The target, sulfurtransferase complex subunit TusD from Pseudomonadota: MIYSLLVMSPPASGSSAATAARFAQALIEAGHSIRRVFFLDEGVTCASSLAVFPQDESSGLQAWVDLAERHGVDLVLCVSSALRYGMLDNTEAERHERPCASIHPRFTISGLGQLVDATATSDRLVTFGG

The starting antibody Fv: VH: QVQLQESGPGLVKPSETLSLTCTVSGFSRRNLFIHWVRQAPGKGLEWLGVILLFSYPFYNTPFTSRLTISVDTSKNQFSLKLSSVTAADTAVYYCARSATYGLDHWGQGTLVTVSS VL: EIVLTQSPDFQSVTPKEKVTITCRASQSVSEDLHWYQQKPDQSPKLLIKHASELASGIPSRFSGSGSGTDFTLTINSLEAEDAATYYCQQDYNSPETFGQGTKLEIK

Computed backbone of the complex, before any changes:
């Protein structure tokens, strides 16, 4: 089956974002495919390459990066959420005159049309957080 | 096949709450994004807001204090409520669905007149 | 908020002519710009989605181009039923916004 995921909870609070990454890996291992993972609201902070977590916690960033690198999973941040939470790629950092990008390059920033497309072209949409 | 239909009172008194319903029929579960757009007589289109996944509304900035977009999932009905209306809120109100990109299905619109 | 400015506001055109309408965004919207046609007393109708993709059932005389801040709607050989008001719309960033509209009239 073709899945898309919507992630709205940050890695910094609760376990929902980590659960989403584990669920995505399990889908692939079960022979399903992932059309897109769309990050909204505080979920966009999953993309932060700059966040620092206590030694007894994991950000989950590498899990998302592994999904993108190993399985070609499309990782998309909502642009308005990304801007609000300081989650910038090079283009948005330059346009808003910020010193540097703050997200891992495996994430892309785009509009809500990417979530609409994901729902229209997937068999299932699974939501985490909110 | 997908059809949207707006309904509600055509006349609302100033300072009261405008309340509209959008009924969606023939939809697949992919109708997760319902928008509200209005058009004052002789004017352009104004986006009011959207509700995602039957739960997550987003509003145009000037309306955040007056506008509520909601859904009754038991009735497949999407609601718009605009409080404290004035004559400036006189418009045709549309509900619309986005599919892959853009608003590909629109209701026929309903005129709401705010008059004392 | 992203302001969309259309040109021209009005245009009186002869059938069979090529018509070009522009939409300029106050900041980049990538390709997340859509075009609508609205005839008098009718709901808007999606013409072009995602800058250049023809919507279902739309005649091939309509086309769209552009990305970033500068977008164009073209009607290659105008027909009488194309007399309408045309709007661009972006959904790149919240709030979503429409251009002010371009009214085409037949001479």
């Amino acid at each position: 089956m073709i899945y898309s995921l919507l992630v709205m909870s940050p890695p910094a609070s609760g376990s929902s974002a980590a659960t989403a990454a584990r669920f995505a890996q399990a889908l692939i291992e079960a022979g399903h495919s992932i059309r897109r993972v769309f990050f909204l609201d505080e979920g966009v902070t999953c993309a932060s390459s700059l966040a620092v977590f206590p030694q007894d916690e994991s950000s989950g960033l590498q899990a998302w990066v592994d999904l993108a690198e190993r399985h070609g999973v499309d990782l998309v941040l909502c642009v308005s959420s990304a801007l609000r939470y300081g989650m910038l790629d090079n283009t948005e950092a330059e346009r808003h005159e910020r010193p540097c990008a703050s997200i891992h390059p495996r994430f892309t920033i785009s509009g809500l049309g990417q979530l609409v497309d994901a729902t229209a072209t997937s068999d299932r949409l699974v939501t985490f957080g909110g | 096949q997908v059809q949207l239909q707006e309904s509600g009172p055509g006349l609302v008194k100033p300072s009261e709450t405008l309340s509209l319903t959008c009924t969606v029929s023939g939809f697949s579960r992919r109708n997760l994004f319902i928008h509200w757009v209005r058009q004052a007589p002789g004017k352009g289109l104004e986006w009011l807001g959207v509700i995602l996944l039957f739960s997550y509304p987003f509003y145009n900035t000037p309306f955040t204090s007056r506008l509520t977009i909601s859904v009754d999932t038991s009735k497949n009905q999407f609601s718009l409520k605009l409080s404290s209306v004035t004559a400036a809120d006189t418009a045709v109100y549309y509900c619309a669905r986005s599919a892959t990109y853009g608003l590909d299905h629109w209701g026929q619109g309903t005129l709401v007149t705010v008059s004392s | 908020e992203i302001v969309l400015t259309q040109s021209p506001d009005f245009q009186s055109v002869t059938p069979k002519e090529k018509v070009t309408i522009t939409c300029r965004a106050s900041q980049s919207v990538s390709e997340d710009l859509h075009w609508y046609q609205q005839k008098p007393d009718q709901s808007p109708k999606l013409l072009i989605k995602h800058a250049s993709e023809l919507a279902s059932g739309i005649p091939s005389r309509f086309s769209g181009s552009g990305s970033g801040t500068d977008f164009t709607l073209t009607i290659n050989s105008l027909e009488a039923e194309d007399a309408a008001t045309y709007y661009c719309q972006q959904d790149y960033n919240s709030p979503e916004t429409f251009g002010q509209g371009t009214k085409l009239e037949i001479k």

The site centered on a largely helical stretch of TusD, Leu112 to Ala120, which faced the heavy-chain loops, while the light chain reached toward TusD Val79, Ser80, Glu92 and Arg95. Residues are numbered sequentially along each chain. All structures and outcomes here were computed, not measured in an experiment. Each mutant was built on the best design so far, called the template.

## Mutant 1: across the heavy-chain loops

Heavy-chain p.Arg30Tyr, p.Leu53Pro, p.Phe58Arg and p.Thr100Pro together came out behind in the prediction. In the template, Arg30 hydrogen-bonded to the backbone of TusD Thr119 and Ser122, Leu53 and Phe58 rested on TusD Leu125 and Leu40 respectively, and Thr100 grazed the central helix. The mutant could not be placed reliably. Lost hydrophobic contacts or proline-distorted loops could have been responsible.

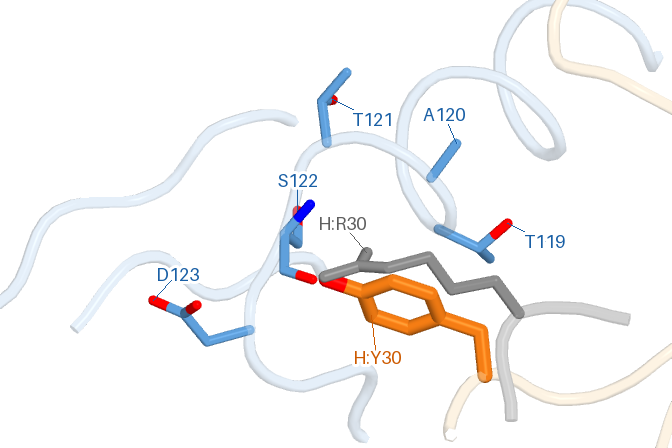
Heavy-chain p.Arg30Tyr laid onto the template's pose near TusD Thr119 and Ser122, with the old side chain gray, the new one orange and target residues blue. These views use one predicted model apiece and draw its polar contacts as dashes; the text goes by what most predictions agree on, which may be fewer bonds.

## Mutant 2: charge and bulk

The modelled interaction got weaker with heavy-chain p.Leu32Phe, p.Phe33Arg and p.Ala99Leu plus light-chain p.Tyr92Lys. Heavy-chain Phe33 had covered TusD Leu115, Val116 and Thr119, while light-chain Tyr92 lay against TusD Val79 and hydrogen-bonded to its Glu92. The other positions had made little contact. No dependable structure emerged, but replacing aromatic rings with charges on hydrophobic surfaces was a plausible cause.

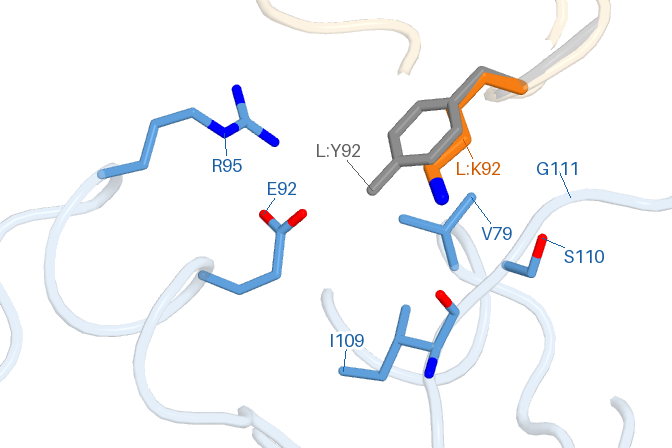
Light-chain p.Tyr92Lys laid onto the template's pose near TusD Val79, Glu92 and Ser110.

## Mutant 3: the CDR-H2 aromatics

Pairing heavy-chain p.Tyr56Asp with p.Phe58Tyr was expected to hurt. Tyr56 had touched TusD Met8, and Phe58 had touched TusD Leu40. The new arrangement was uncertain, though both replacements were more polar and may have suited this greasy patch poorly.

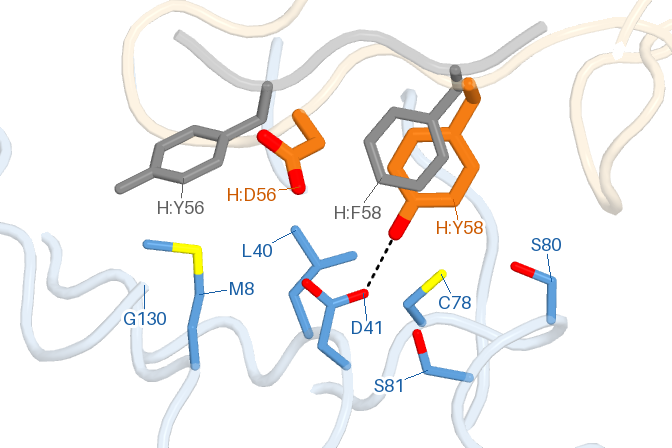
Heavy-chain p.Tyr56Asp and p.Phe58Tyr with TusD Met8, Leu40 and Asp41.

## Mutant 4: a ring in CDR-L1

Light-chain p.Gln27Tyr came out ahead in the prediction and became the template. Glutamine had leaned on TusD Arg95 and hydrogen-bonded to it. Tyrosine did the same and added a hydrogen bond to TusD Glu92. A ring can lie along an arginine while its hydroxyl reaches another partner, which may explain the gain.

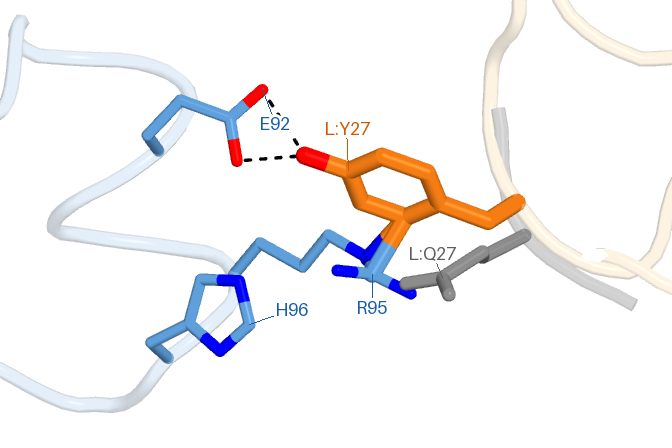
Light-chain p.Gln27Tyr with TusD Glu92, Arg95 and His96.

## Mutant 5: leucine in CDR-L3

With light-chain p.Asn93Leu, the modelled interaction got stronger, and the mutation was kept. In the template, asparagine touched only TusD Val79. Leucine covered Ser80 as well, and the backbone of neighboring light-chain Ser94 gained a hydrogen bond to that serine. A nonpolar side chain probably fitted better beside the valine and helped the loop settle.

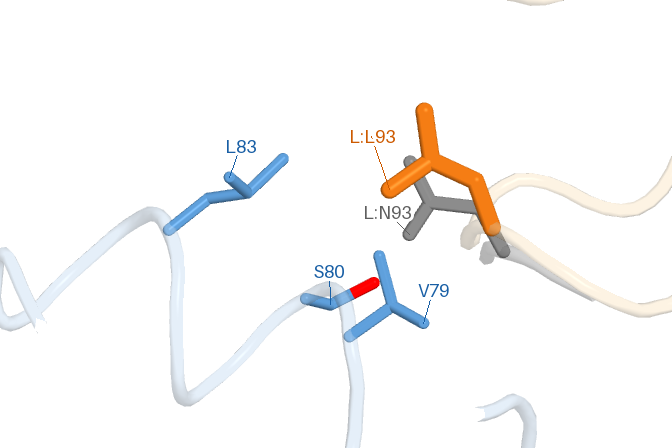
Light-chain p.Asn93Leu with TusD Val79, Ser80 and Leu83.

## Mutant 6: both CDR3 loops

Heavy-chain p.Leu103Ile and light-chain p.Ser94Asp were together expected to help, and both were carried forward. Heavy-chain position 103 had no lasting target contact before or after. Asp94 kept the backbone hydrogen bond to TusD Ser80 and added one through its side chain, although light-chain Tyr27 lost hydrogen bonds to TusD Euclid-independent partners Glu92 and His96. A carboxylate is a good acceptor for a serine hydroxyl, but neither mutation was tested alone.

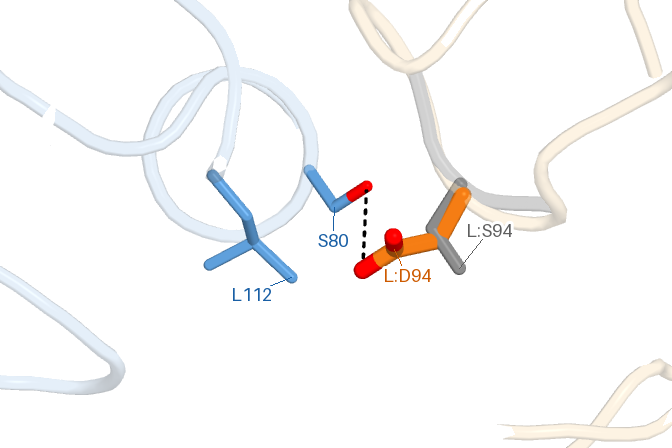
Light-chain p.Ser94Asp with TusD Ser80 and Leu112.

## Mutant 7: revisiting CDR-L1

The light-chain reversion p.Tyr27Gln left the prediction about level, so the template kept tyrosine. Either residue simply rested against TusD Arg95. Tyrosine's hydrogen bonds had already gone, perhaps taking its advantage with them.

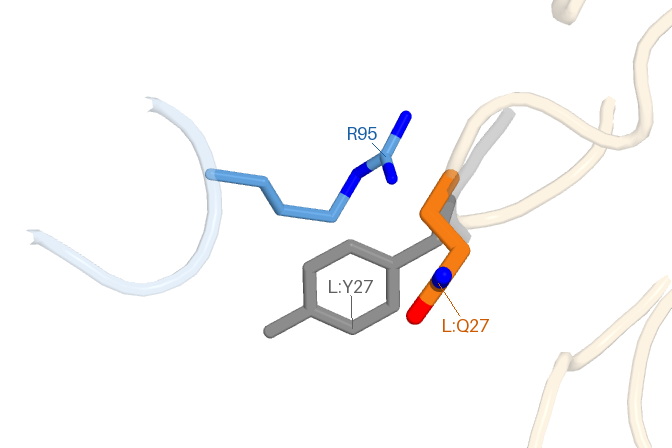
Light-chain p.Tyr27Gln beside TusD Arg95.

## Mutant 8: asparagine in CDR-H1

Heavy-chain p.Arg30Asn made no appreciable difference to the modelled interaction and was not adopted. By now Arg30 had no persistent hold on the target, and asparagine only brushed TusD Thr119, so there seemed little to lose or gain.

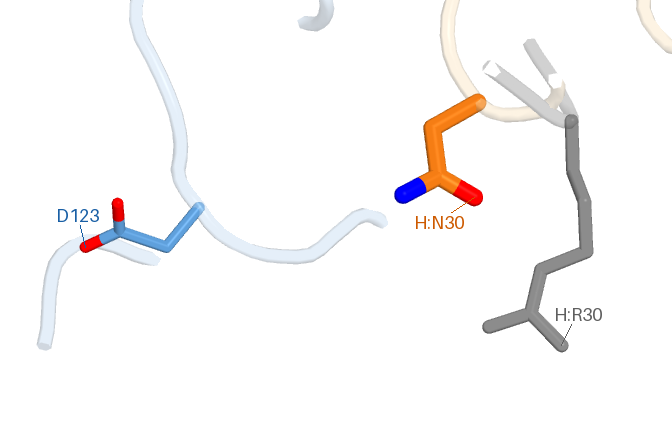
Heavy-chain p.Arg30Asn with TusD Asp123.

## Mutant 9: a pair of asparagines

Combining heavy-chain p.Arg30Asn with p.Leu32Asn put the design behind in the prediction. Asn30 grazed TusD Thr119 and Ala120, and position 32 made no steady contact as either residue, so the contacts did not explain the loss. Since p.Arg30Asn alone was neutral, Leu32 may have supported the loop's shape.

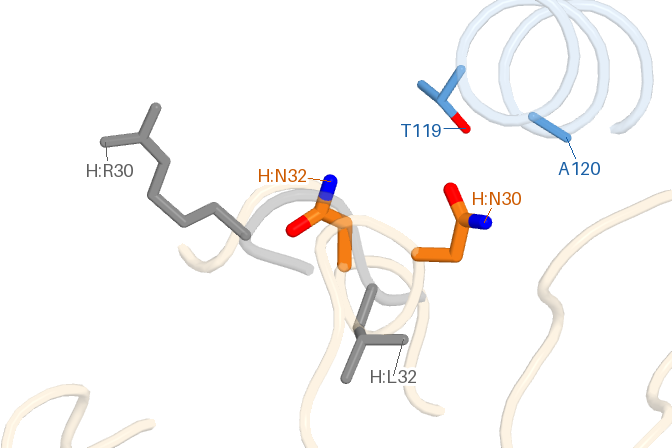
Heavy-chain p.Arg30Asn and p.Leu32Asn near TusD Thr119 and Ala120, with the template laid onto the mutant's pose.

## Mutant 10: CDR-H2, CDR-H3 and CDR-L1

The modelled interaction got stronger with heavy-chain p.Pro57Arg, p.Phe58Ile and p.Ala99Glu plus light-chain p.Tyr27Gln, and all four entered the template. Arg57, like the proline, had no steady target contact. Ile58 gave up TusD Leu40 and brushed Leu112, Glu99 skimmed the central helix much as alanine had, and Gln27 only grazed TusD Arg95.

The new contacts appeared elsewhere. Heavy-chain Arg29 gained a hydrogen bond to the TusD Ser122 backbone, heavy-chain Leu53 reached TusD Leu6, and heavy-chain Tyr56 moved from TusD Met8 to Leu40. The loops may have reseated, with no single mutation identifiable as the cause.

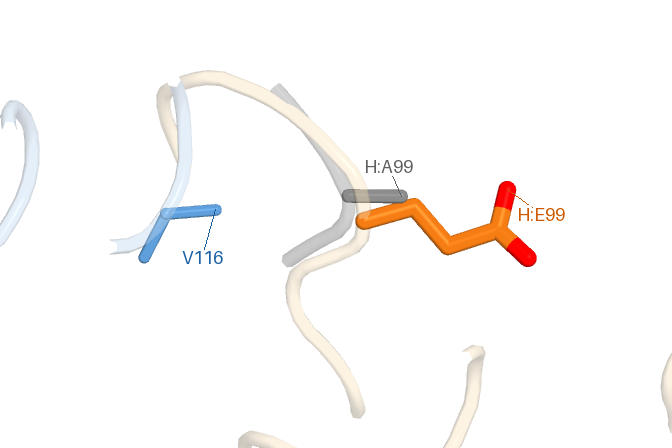
Heavy-chain p.Ala99Glu beside TusD Val116.

## Mutant 11: changing side-chain sizes

Heavy-chain p.Arg29Ser and p.Ser98Arg with light-chain p.Tyr92Thr and p.Leu93Val came out far behind in the prediction. Arg29 had hydrogen-bonded to the backbone of TusD Thr119, Ser122 and Asp123, and Ser98 had sat against TusD Val116. Tyr92 and Leu93 had together covered TusD Val79, Ser80 and Ser110. No trustworthy placement was found. The shorter residues may have lost reach, while arginine may have crowded the helix.

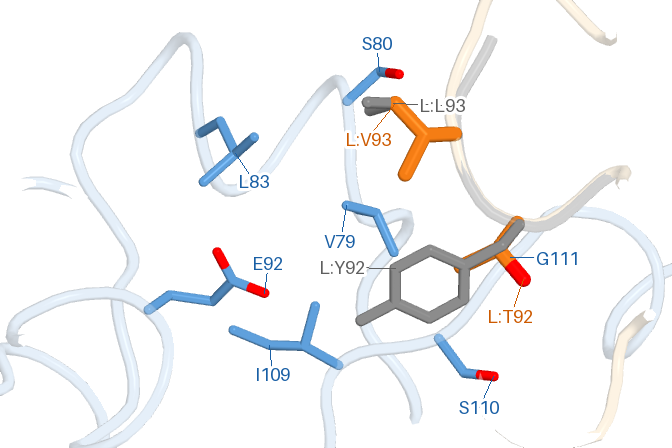
Light-chain p.Tyr92Thr and p.Leu93Val laid onto the template's pose near TusD Val79, Ser80 and Ser110.

## Mutant 12: exchanging basic residues

Heavy-chain p.Arg57Lys was expected neither to help nor to hurt, and arginine stayed. Both side chains were positively charged, and neither engaged TusD consistently.

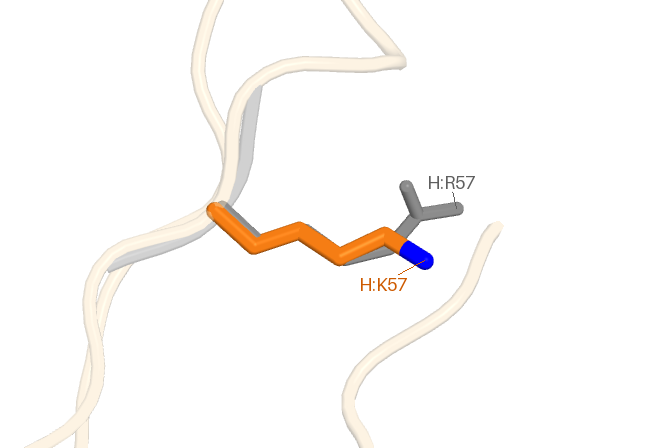
Heavy-chain p.Arg57Lys, with no TusD residue close enough to draw.

## Mutant 13: histidine in CDR-L3

After light-chain p.Asp94His, the modelled interaction got much weaker. Aspartate had hydrogen-bonded to TusD Ser80 through both backbone and side chain, whereas the mutant's contacts could not be established. Serine had been tolerated here earlier, so histidine's bulk may have mattered alongside the lost carboxylate.

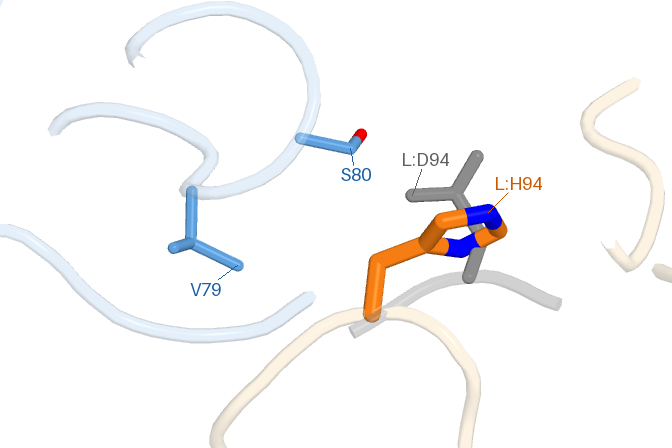
Light-chain p.Asp94His with TusD Val79 and Ser80.

## Mutant 14: isoleucine in CDR-L3

Light-chain p.Asp91Ile came out roughly even in the prediction, leaving the template unchanged. The hydrogen bond to TusD Leu112 ran from backbone to backbone and survived the swap. Isoleucine added contact with TusD Gly113, and light-chain Asp94 settled against TusD Ser80, without evident benefit.

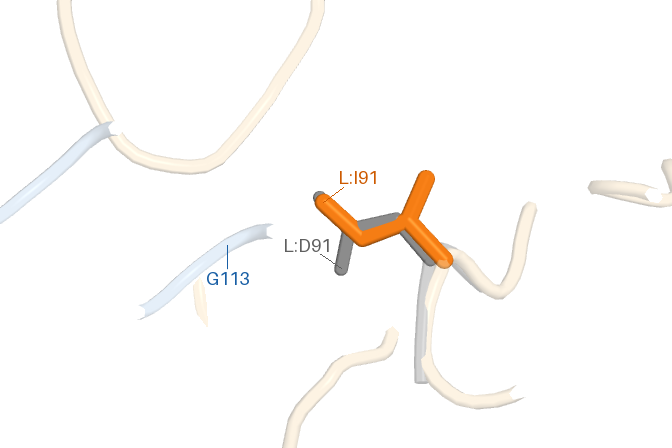
Light-chain p.Asp91Ile beside TusD Gly113.

## What the predictions favor

Mutant 10 was the best design, far ahead of the start in the prediction: VH: QVQLQESGPGLVKPSETLSLTCTVSGFSRRNLFIHWVRQAPGKGLEWLGVILLFSYRIYNTPFTSRLTISVDTSKNQFSLKLSSVTAADTAVYYCARSETYGIDHWGQGTLVTVSS VL: EIVLTQSPDFQSVTPKEKVTITCRASQSVSEDLHWYQQKPDQSPKLLIKHASELASGIPSRFSGSGSGTDFTLTINSLEAEDAATYYCQQDYLDPETFGQGTKLEIK

It carried heavy-chain p.Pro57Arg, p.Phe58Ile, p.Ala99Glu and p.Leu103Ile with light-chain p.Asn93Leu and p.Ser94Asp, and its interface was modelled with confidence.

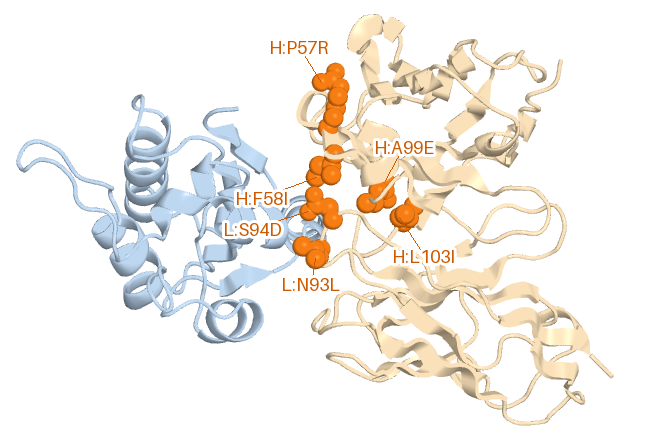
The final complex, with TusD pale blue, the antibody pale orange and side chains that differ from the start as orange spheres.

On the heavy chain, the predictions favored hydrophobic and aromatic coverage: Phe33 on TusD Leu115, Val116 and Thr119, Leu52 on TusD Leu112, Leu53 on TusD Leu6 and Leu125, and Tyr56 on TusD Leu40. Small Ser98 and aromatic Tyr101 lined the central helix, while long Arg29 reached the target backbone at its end. None of these positions was tested alone.

The clearest preferences lay in light-chain CDR-L3, against TusD Val79 and Ser80: leucine over asparagine at 93, and a compact, hydrogen-bonding aspartate over histidine at 94, with Tyr92 alongside. Light-chain 91 and heavy-chain 30 and 57 tolerated the single swaps tried, as did light-chain 27 once its hydrogen bonds had gone. The predictions argued against combinations that put charges in place of the contacting aromatics or shortened the side chains reaching TusD, and probably against asparagine at heavy-chain 32.